# Reading a minibinder's interface with a carrier domain-containing protein

The target, a carrier domain-containing protein or one domain of it: MNNAEKLKELVLDVLLIDDDQYHVDLNRADVSTWDSLGVVALAVGVHETFDHHMTPDEAVAVQSVRDIVSYLESKGLTFEES

The starting minibinder, 72 residues long: SLRLFGKNFSPETVEAMRALIEEFARRRRAGEPVSPDDAAKALLEFLQKEGTRKPRDIIEAFRELLREVLAQ

In silico complex, binder last:
């Protein structure tokens, strides 16, 4: 799987949302499961999936899936449109 | 129990998760606002220092422990 597909799978699994709810601009404010535990689960999942530790400040600064993409791009990952 | 998926958590991991949840319970009893961001940062910092296991196992264990503490 490419990086975009890996991230989508992680987000769907952690946030317990359906495929048709997912989009890269999906925002924490609009997802009830994206609470404080969701923030931790996504940050841990990013480490498990992409081998990059988000600092606590980086993790809580994430408000959308696009913010995770930007973080990973800053670490050298590329995200291809699929 | 924090053995939900047949995986053992270290006693240090369990103790740290319990301490975090008990601090939330203390703040709620005192009428203090609980900051979700501070809670998330504290748990994440601990898990990263301890060489974290799979995220679903950890989050499920944390949710179960939270239910136990709040039921008291």

The site is largely helical, with a hydrophobic surface formed by target Leu37, Val40, Ala41, Ala43, Val44, Pro56 and Val60. The binder covers it with helices 3 and 4 and makes salt bridges to target Asp13, Arg28 and Asp57. Below, residues belong to the binder unless marked as the target's. Every structure and binding effect here is computed, not measured.

## Leu43Tyr + Gln48His + Pro55Asn

Leu43 touches target Val40, and Pro55 target Val44 and Glu48. Gln48 meets target His53 and hydrogen-bonds to the target Met54 backbone. Should we expect this mutant to keep, gain or lose binding?

Prediction: Likely to lose binding. No reliable complex emerges, perhaps because polar groups now face hydrophobic surface. The starting design remains the current lead.

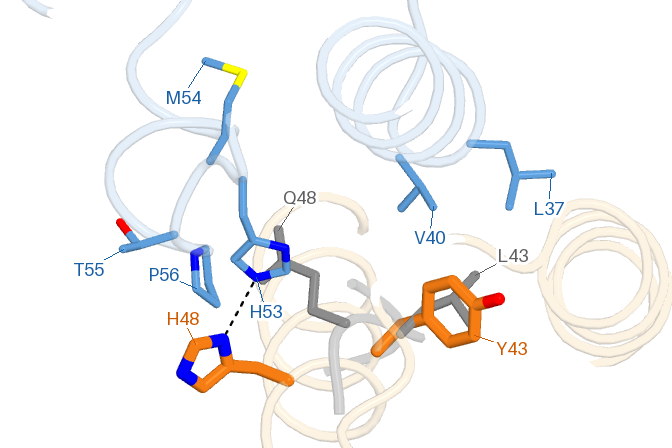
Gln48His and Leu43Tyr, with old side chains gray, new ones orange, and target residues, including Val40 and His53, blue. The close-ups each come from a single predicted structure, whose polar contacts are dashed; the text goes by what most predictions agree on, which may be fewer bonds.

## Lys54His + Arg56Tyr

Loop residue Lys54 grazes target Glu48, while Arg56, in helix 4, forms a salt bridge with target Asp13. What is the net effect of replacing both?

Prediction: A net gain in binding. Tyr56 lies against target Ala41 and Val44 and hydrogen-bonds to the backbone of target Ala41 and Gly45. His54 makes no lasting contact and Gln48 leaves target His53, so the tyrosine is the likelier contributor, though it is not tested alone. This mutant becomes the current lead.

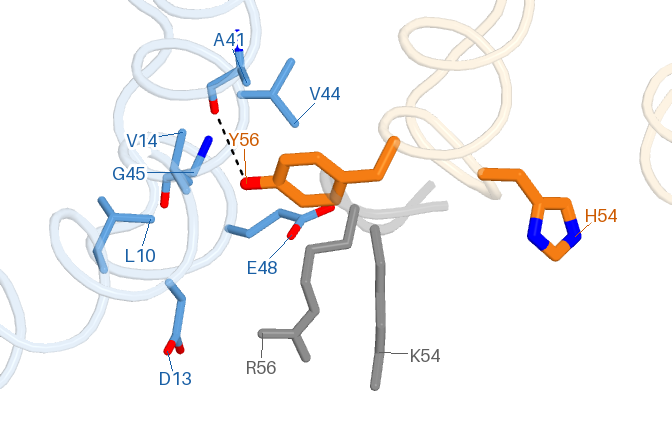
Arg56Tyr and Lys54His with target Asp13, Ala41, Val44 and Gly45.

## Lys41Phe + Leu44Asn

In helix 3, Lys41 lies across target Pro56 and Val60 and pairs with target Asp57. Leu44 covers target Val40 and Ala43. Are these mutations tolerated without loss of affinity?

Prediction: No, much affinity is lost. The binder has no dependable placement, plausibly because both a salt bridge and hydrophobic cover are removed.

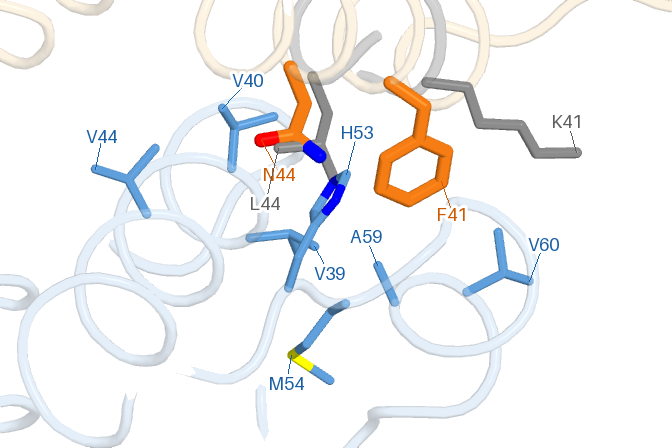
Leu44Asn and Lys41Phe with target Val40, Val44 and Val60.

## Ala40Leu + Pro55Tyr + Tyr56Val

Ala40 sits against target Ser36, Pro55 against target Val44, and Tyr56 bonds to the target backbone. Could we order this mutant without worrying about binding?

Prediction: No, binding likely drops sharply. The bound arrangement is uncertain. Larger residues at 40 and 55 may crowd the interface, and valine lacks tyrosine's hydroxyl.

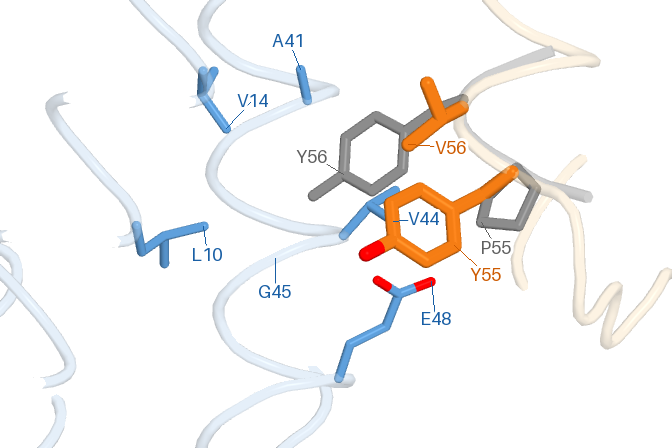
Pro55Tyr and Tyr56Val laid onto the earlier pose, with target Ala41, Val44 and Gly45.

## Lys41Val + Tyr56Leu

Lys41 pairs with target Asp57, while Tyr56 engages target Ala41, Val44 and Gly45. Is binding gained or reduced when both become aliphatic?

Prediction: Greatly reduced. No convincing complex forms, suggesting that hydrophobic bulk cannot replace the polar bonds at one or both positions.

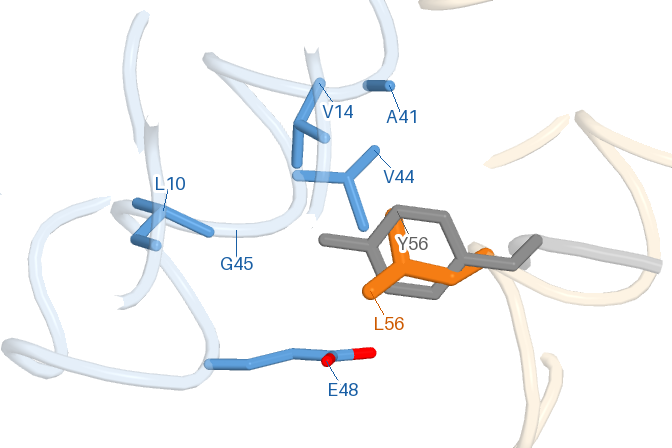
Tyr56Leu with target Ala41, Val44 and Gly45.

## Asp37Arg + Pro55Ile + Ile59Met

Asp37 touches target Val60, Pro55 target Val44, and Ile59 target Val40 and Ala41. Would you expect binding to be kept, gained or lost?

Prediction: Likely lost, by a wide margin. The new contacts are unresolved, although arginine at 37 could repel nearby target Arg28.

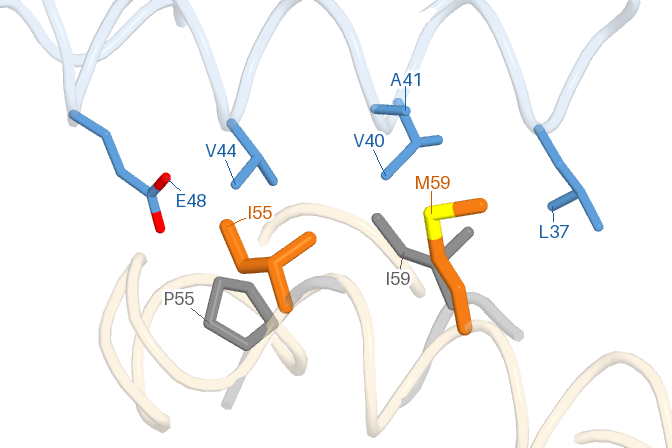
Ile59Met and Pro55Ile laid onto the earlier pose, with target Val40, Ala41 and Val44.

## Leu43Asp + Glu45Gln + Arg63Met

Leu43 rests on target Val40, and Glu45 skims target Pro56. Arg63 touches target Leu37 and forms a salt bridge with target Asp35. What is the net effect here?

Prediction: A large net loss in binding. The binder cannot be placed reliably. Burying a carboxylate and removing a salt bridge could each be costly.

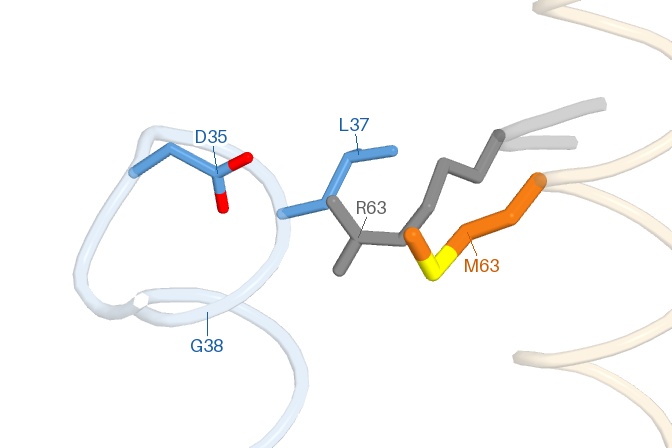
Arg63Met laid onto the earlier pose, with target Asp35, Leu37 and Gly38.

## Pro36Tyr + Lys41Phe + Tyr56Thr

Pro36 only brushes target Ser36, whereas Lys41 pairs with target Asp57 and Tyr56 bonds to the target backbone. Does affinity survive these mutations intact?

Prediction: No, affinity falls. The binder shifts: Tyr36 hydrogen-bonds to target Asp35, Phe41 meets target Val39, Val40 and Val60, and Thr56 hardly reaches the target. Leu43 and Ile59 both leave target Val40. The new contacts apparently fail to repay those surrendered.

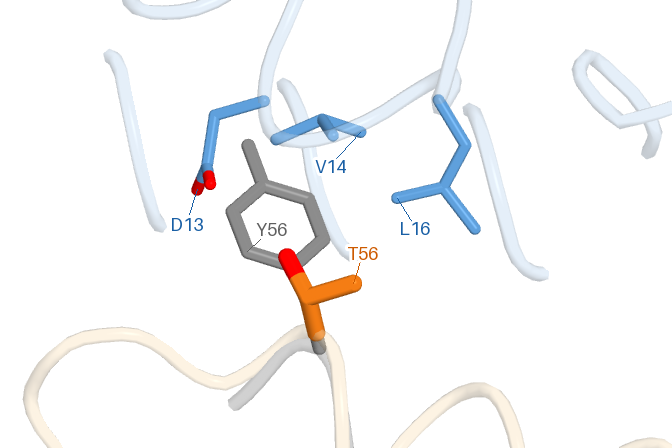
Tyr56Thr with target Asp13, Val14 and Leu16, the old binder laid onto the new pose.

## Leu44Met + Gln48Tyr

Leu44 covers target Val40 and Ala43, and Gln48 bonds to the target Met54 backbone. Can we order this pair without risking binding?

Prediction: No, binding likely drops. Yet the old contacts persist, while Met44 adds target Pro56 and Ala59, and Tyr48 adds target His53. The contacts do not explain this loss.

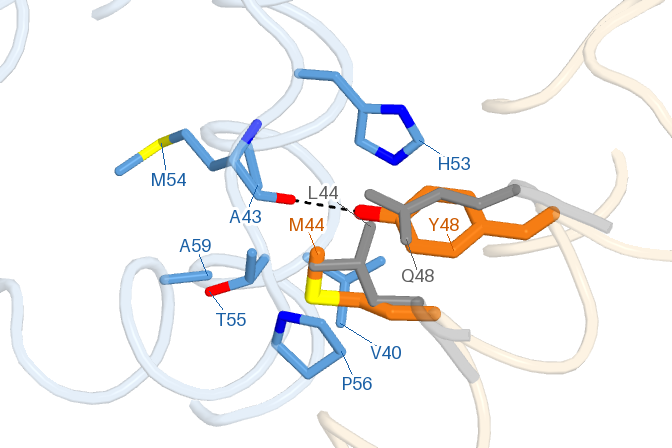
Leu44Met and Gln48Tyr with target Val40, His53, Met54 and Pro56.

## Lys41Gln + Leu44Phe + Leu47Glu

Lys41 pairs with target Asp57, Leu44 meets target Val40 and Ala43, and Leu47 lightly touches target Val40 and Val44. Is binding gained or reduced?

Prediction: Severely reduced. No trustworthy complex appears. A missing salt bridge, a bulky ring and a charge beside valines are all possible causes.

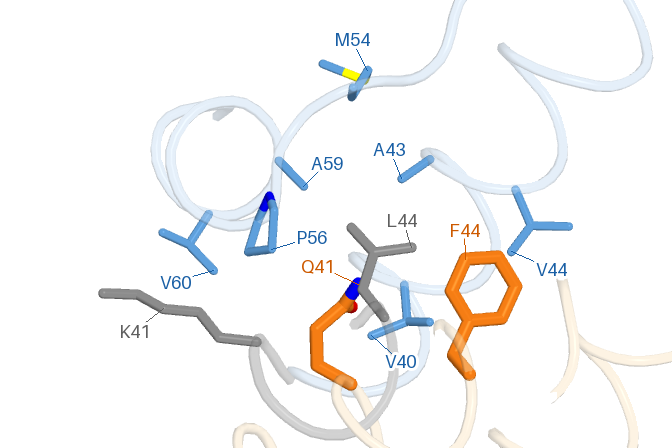
Leu44Phe and Lys41Gln laid onto the earlier pose, with target Val40, Ala43 and Pro56.

## Ile21Val + Leu43Phe + Thr52Pro

Leu43 contacts target Val40, while Ile21 in helix 2 and Thr52 in a loop have no persistent target partner. Will this mutant keep, gain or lose binding?

Prediction: Likely to gain a great deal. Phe43 settles against target Leu37, Leu44 adds target Pro56, and Gln48 touches and hydrogen-bonds to target His53. The ring may seat helix 3 better, and proline may stiffen the loop, but their effects cannot be separated. All three mutations join the current lead.

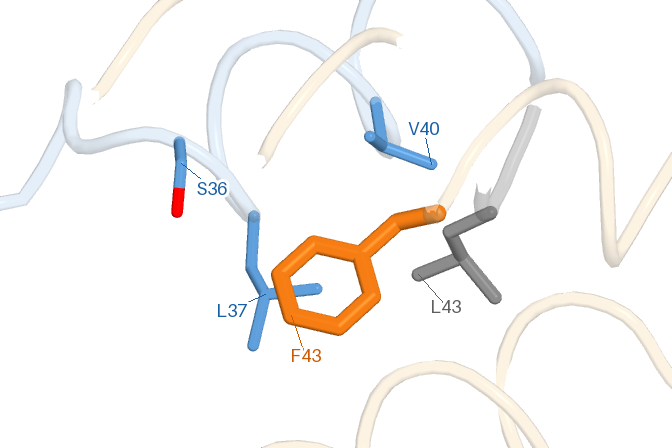
Leu43Phe with target Ser36, Leu37 and Val40.

## Thr13Ile + Arg53Glu + His54Asn

Thr13 in helix 2 and loop residues Arg53 and His54 make no sustained target contact. What net effect follows from changing them?

Prediction: Essentially no net effect on binding. The replacements also stay off the target, which probably explains it. They are not carried forward.

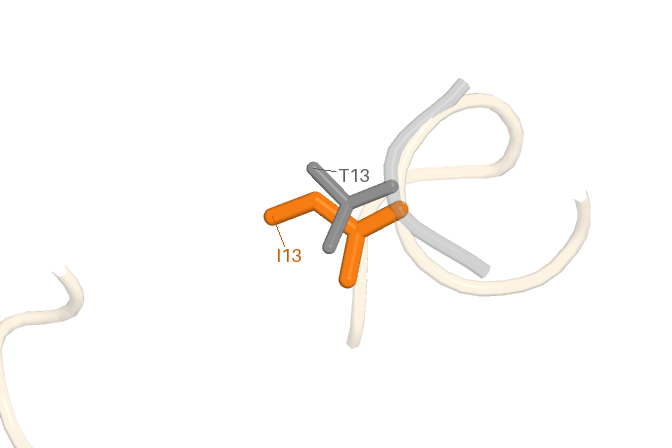
Thr13Ile, with no target residue close enough to draw.

## Asp37Asn + Leu47Asn

In the current lead, Asp37 forms a salt bridge with target Arg28, and Leu47 grazes target Val40 and Val44. Are asparagines tolerated here without loss of affinity?

Prediction: No, affinity falls steeply. Asn37 holds target Arg28 by a hydrogen bond instead, and Asn47 just brushes target Val44. Losing the charge pair, the hydrophobic cover, or both may be responsible.

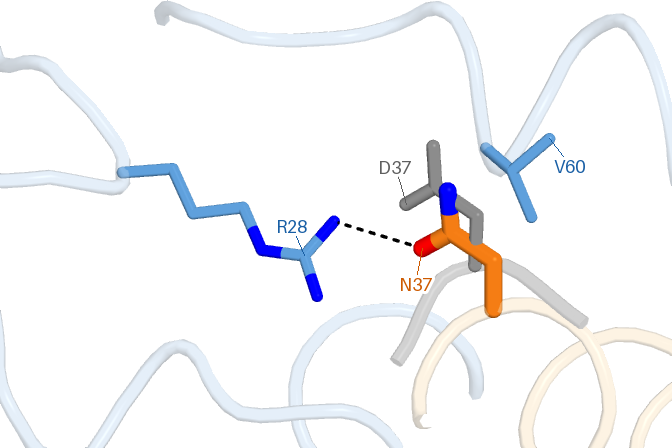
Asp37Asn with target Arg28 and Val60.

## Leu4Glu + Phe5Tyr + Gly6Ser

These helix 1 residues have no regular contact with the target. Could we order this mutant without fear of losing binding?

Prediction: Yes, binding should hold roughly steady, presumably because the new residues also lie outside the interface. The current lead stays as it is.

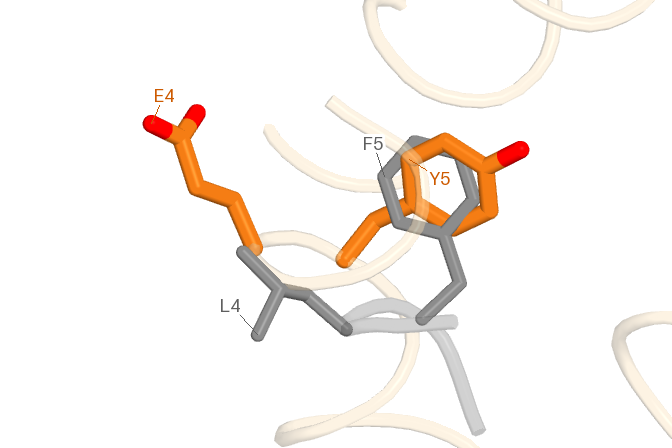
Leu4Glu and Phe5Tyr, the old binder laid onto the new pose, with no target residue near enough to draw.

## Phe43Glu + Leu47Tyr

Phe43 leans on target Leu37, and Leu47 skims target Val40 and Val44. Do these mutations raise or reduce binding?

Prediction: They reduce it greatly. Glu43 still touches target Leu37, and Tyr47 rests against target Val44. Contact persists, but a carboxylate is probably a poor partner for leucine, and the tyrosine may share the blame.

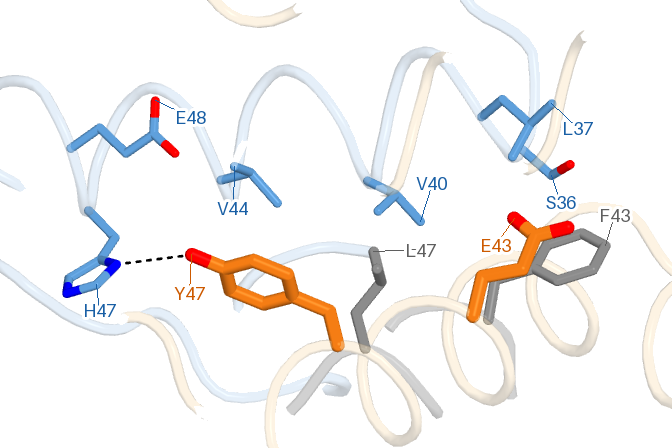
Phe43Glu and Leu47Tyr with target Leu37, Val40 and Val44.

## Ala40Leu + Phe43Ile + Arg63Tyr

Ala40 fits against target Ser36 and Val39. Phe43 and Arg63 share target Leu37, and Arg63 pairs with target Asp35. Do you expect binding to hold, rise or fall?

Prediction: Likely to fall a long way. No clear binding arrangement remains, possibly through crowding at 40 or loss of the ring at 43 or the charge at 63.

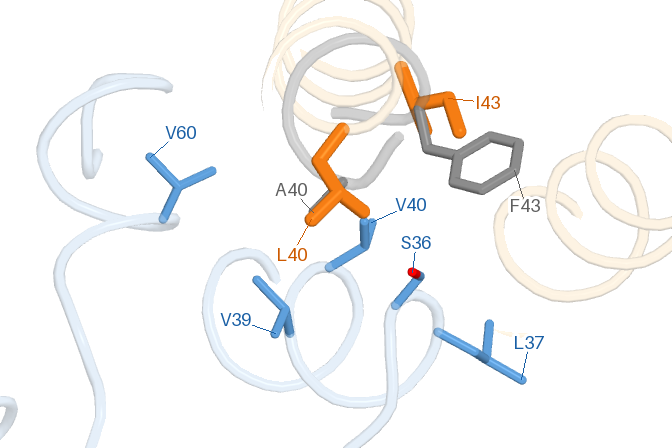
Ala40Leu and Phe43Ile with target Ser36, Leu37 and Val39.

## What this target wants

The best design carries Ile21Val + Leu43Phe + Thr52Pro + Lys54His + Arg56Tyr. It has a confidently modelled interface and is predicted to bind far better than the start.

Its sequence: SLRLFGKNFSPETVEAMRALVEEFARRRRAGEPVSPDDAAKAFLEFLQKEGPRHPYDIIEAFRELLREVLAQ

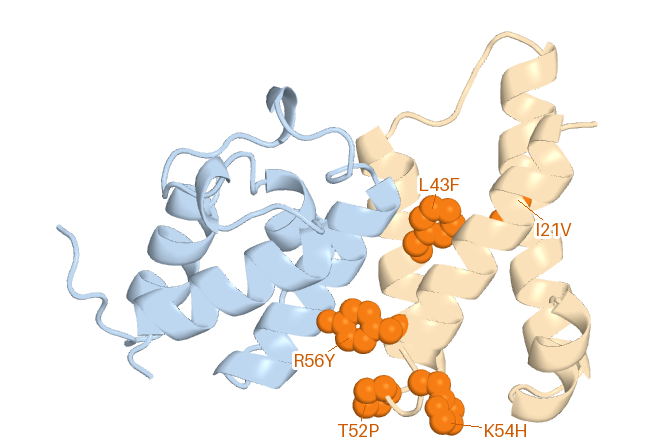
The final complex, with the target pale blue, the binder pale orange and the changed side chains as orange spheres.

The predictions favor a hydrophobic center: Phe43 and Phe62 against target Leu37, Leu44 and Ile59 around target Val40, Pro55 on target Val44, and a small Ala40 beside target Ser36. At 56 they favor tyrosine, whose ring covers nonpolar surface while its hydroxyl can bond to the target backbone.

Around that center they favor matched polar partners: Asp37 with target Arg28, Lys41 with target Asp57, Arg63 with target Asp35, and Gln48 with target His53 and Met54.

Because the mutations come in groups, these preferences are inferences. They argue against acids at 43 or 47, extra bulk at 40, and giving up Tyr56 or these salt bridges. Added contacts alone do not ensure better predicted binding.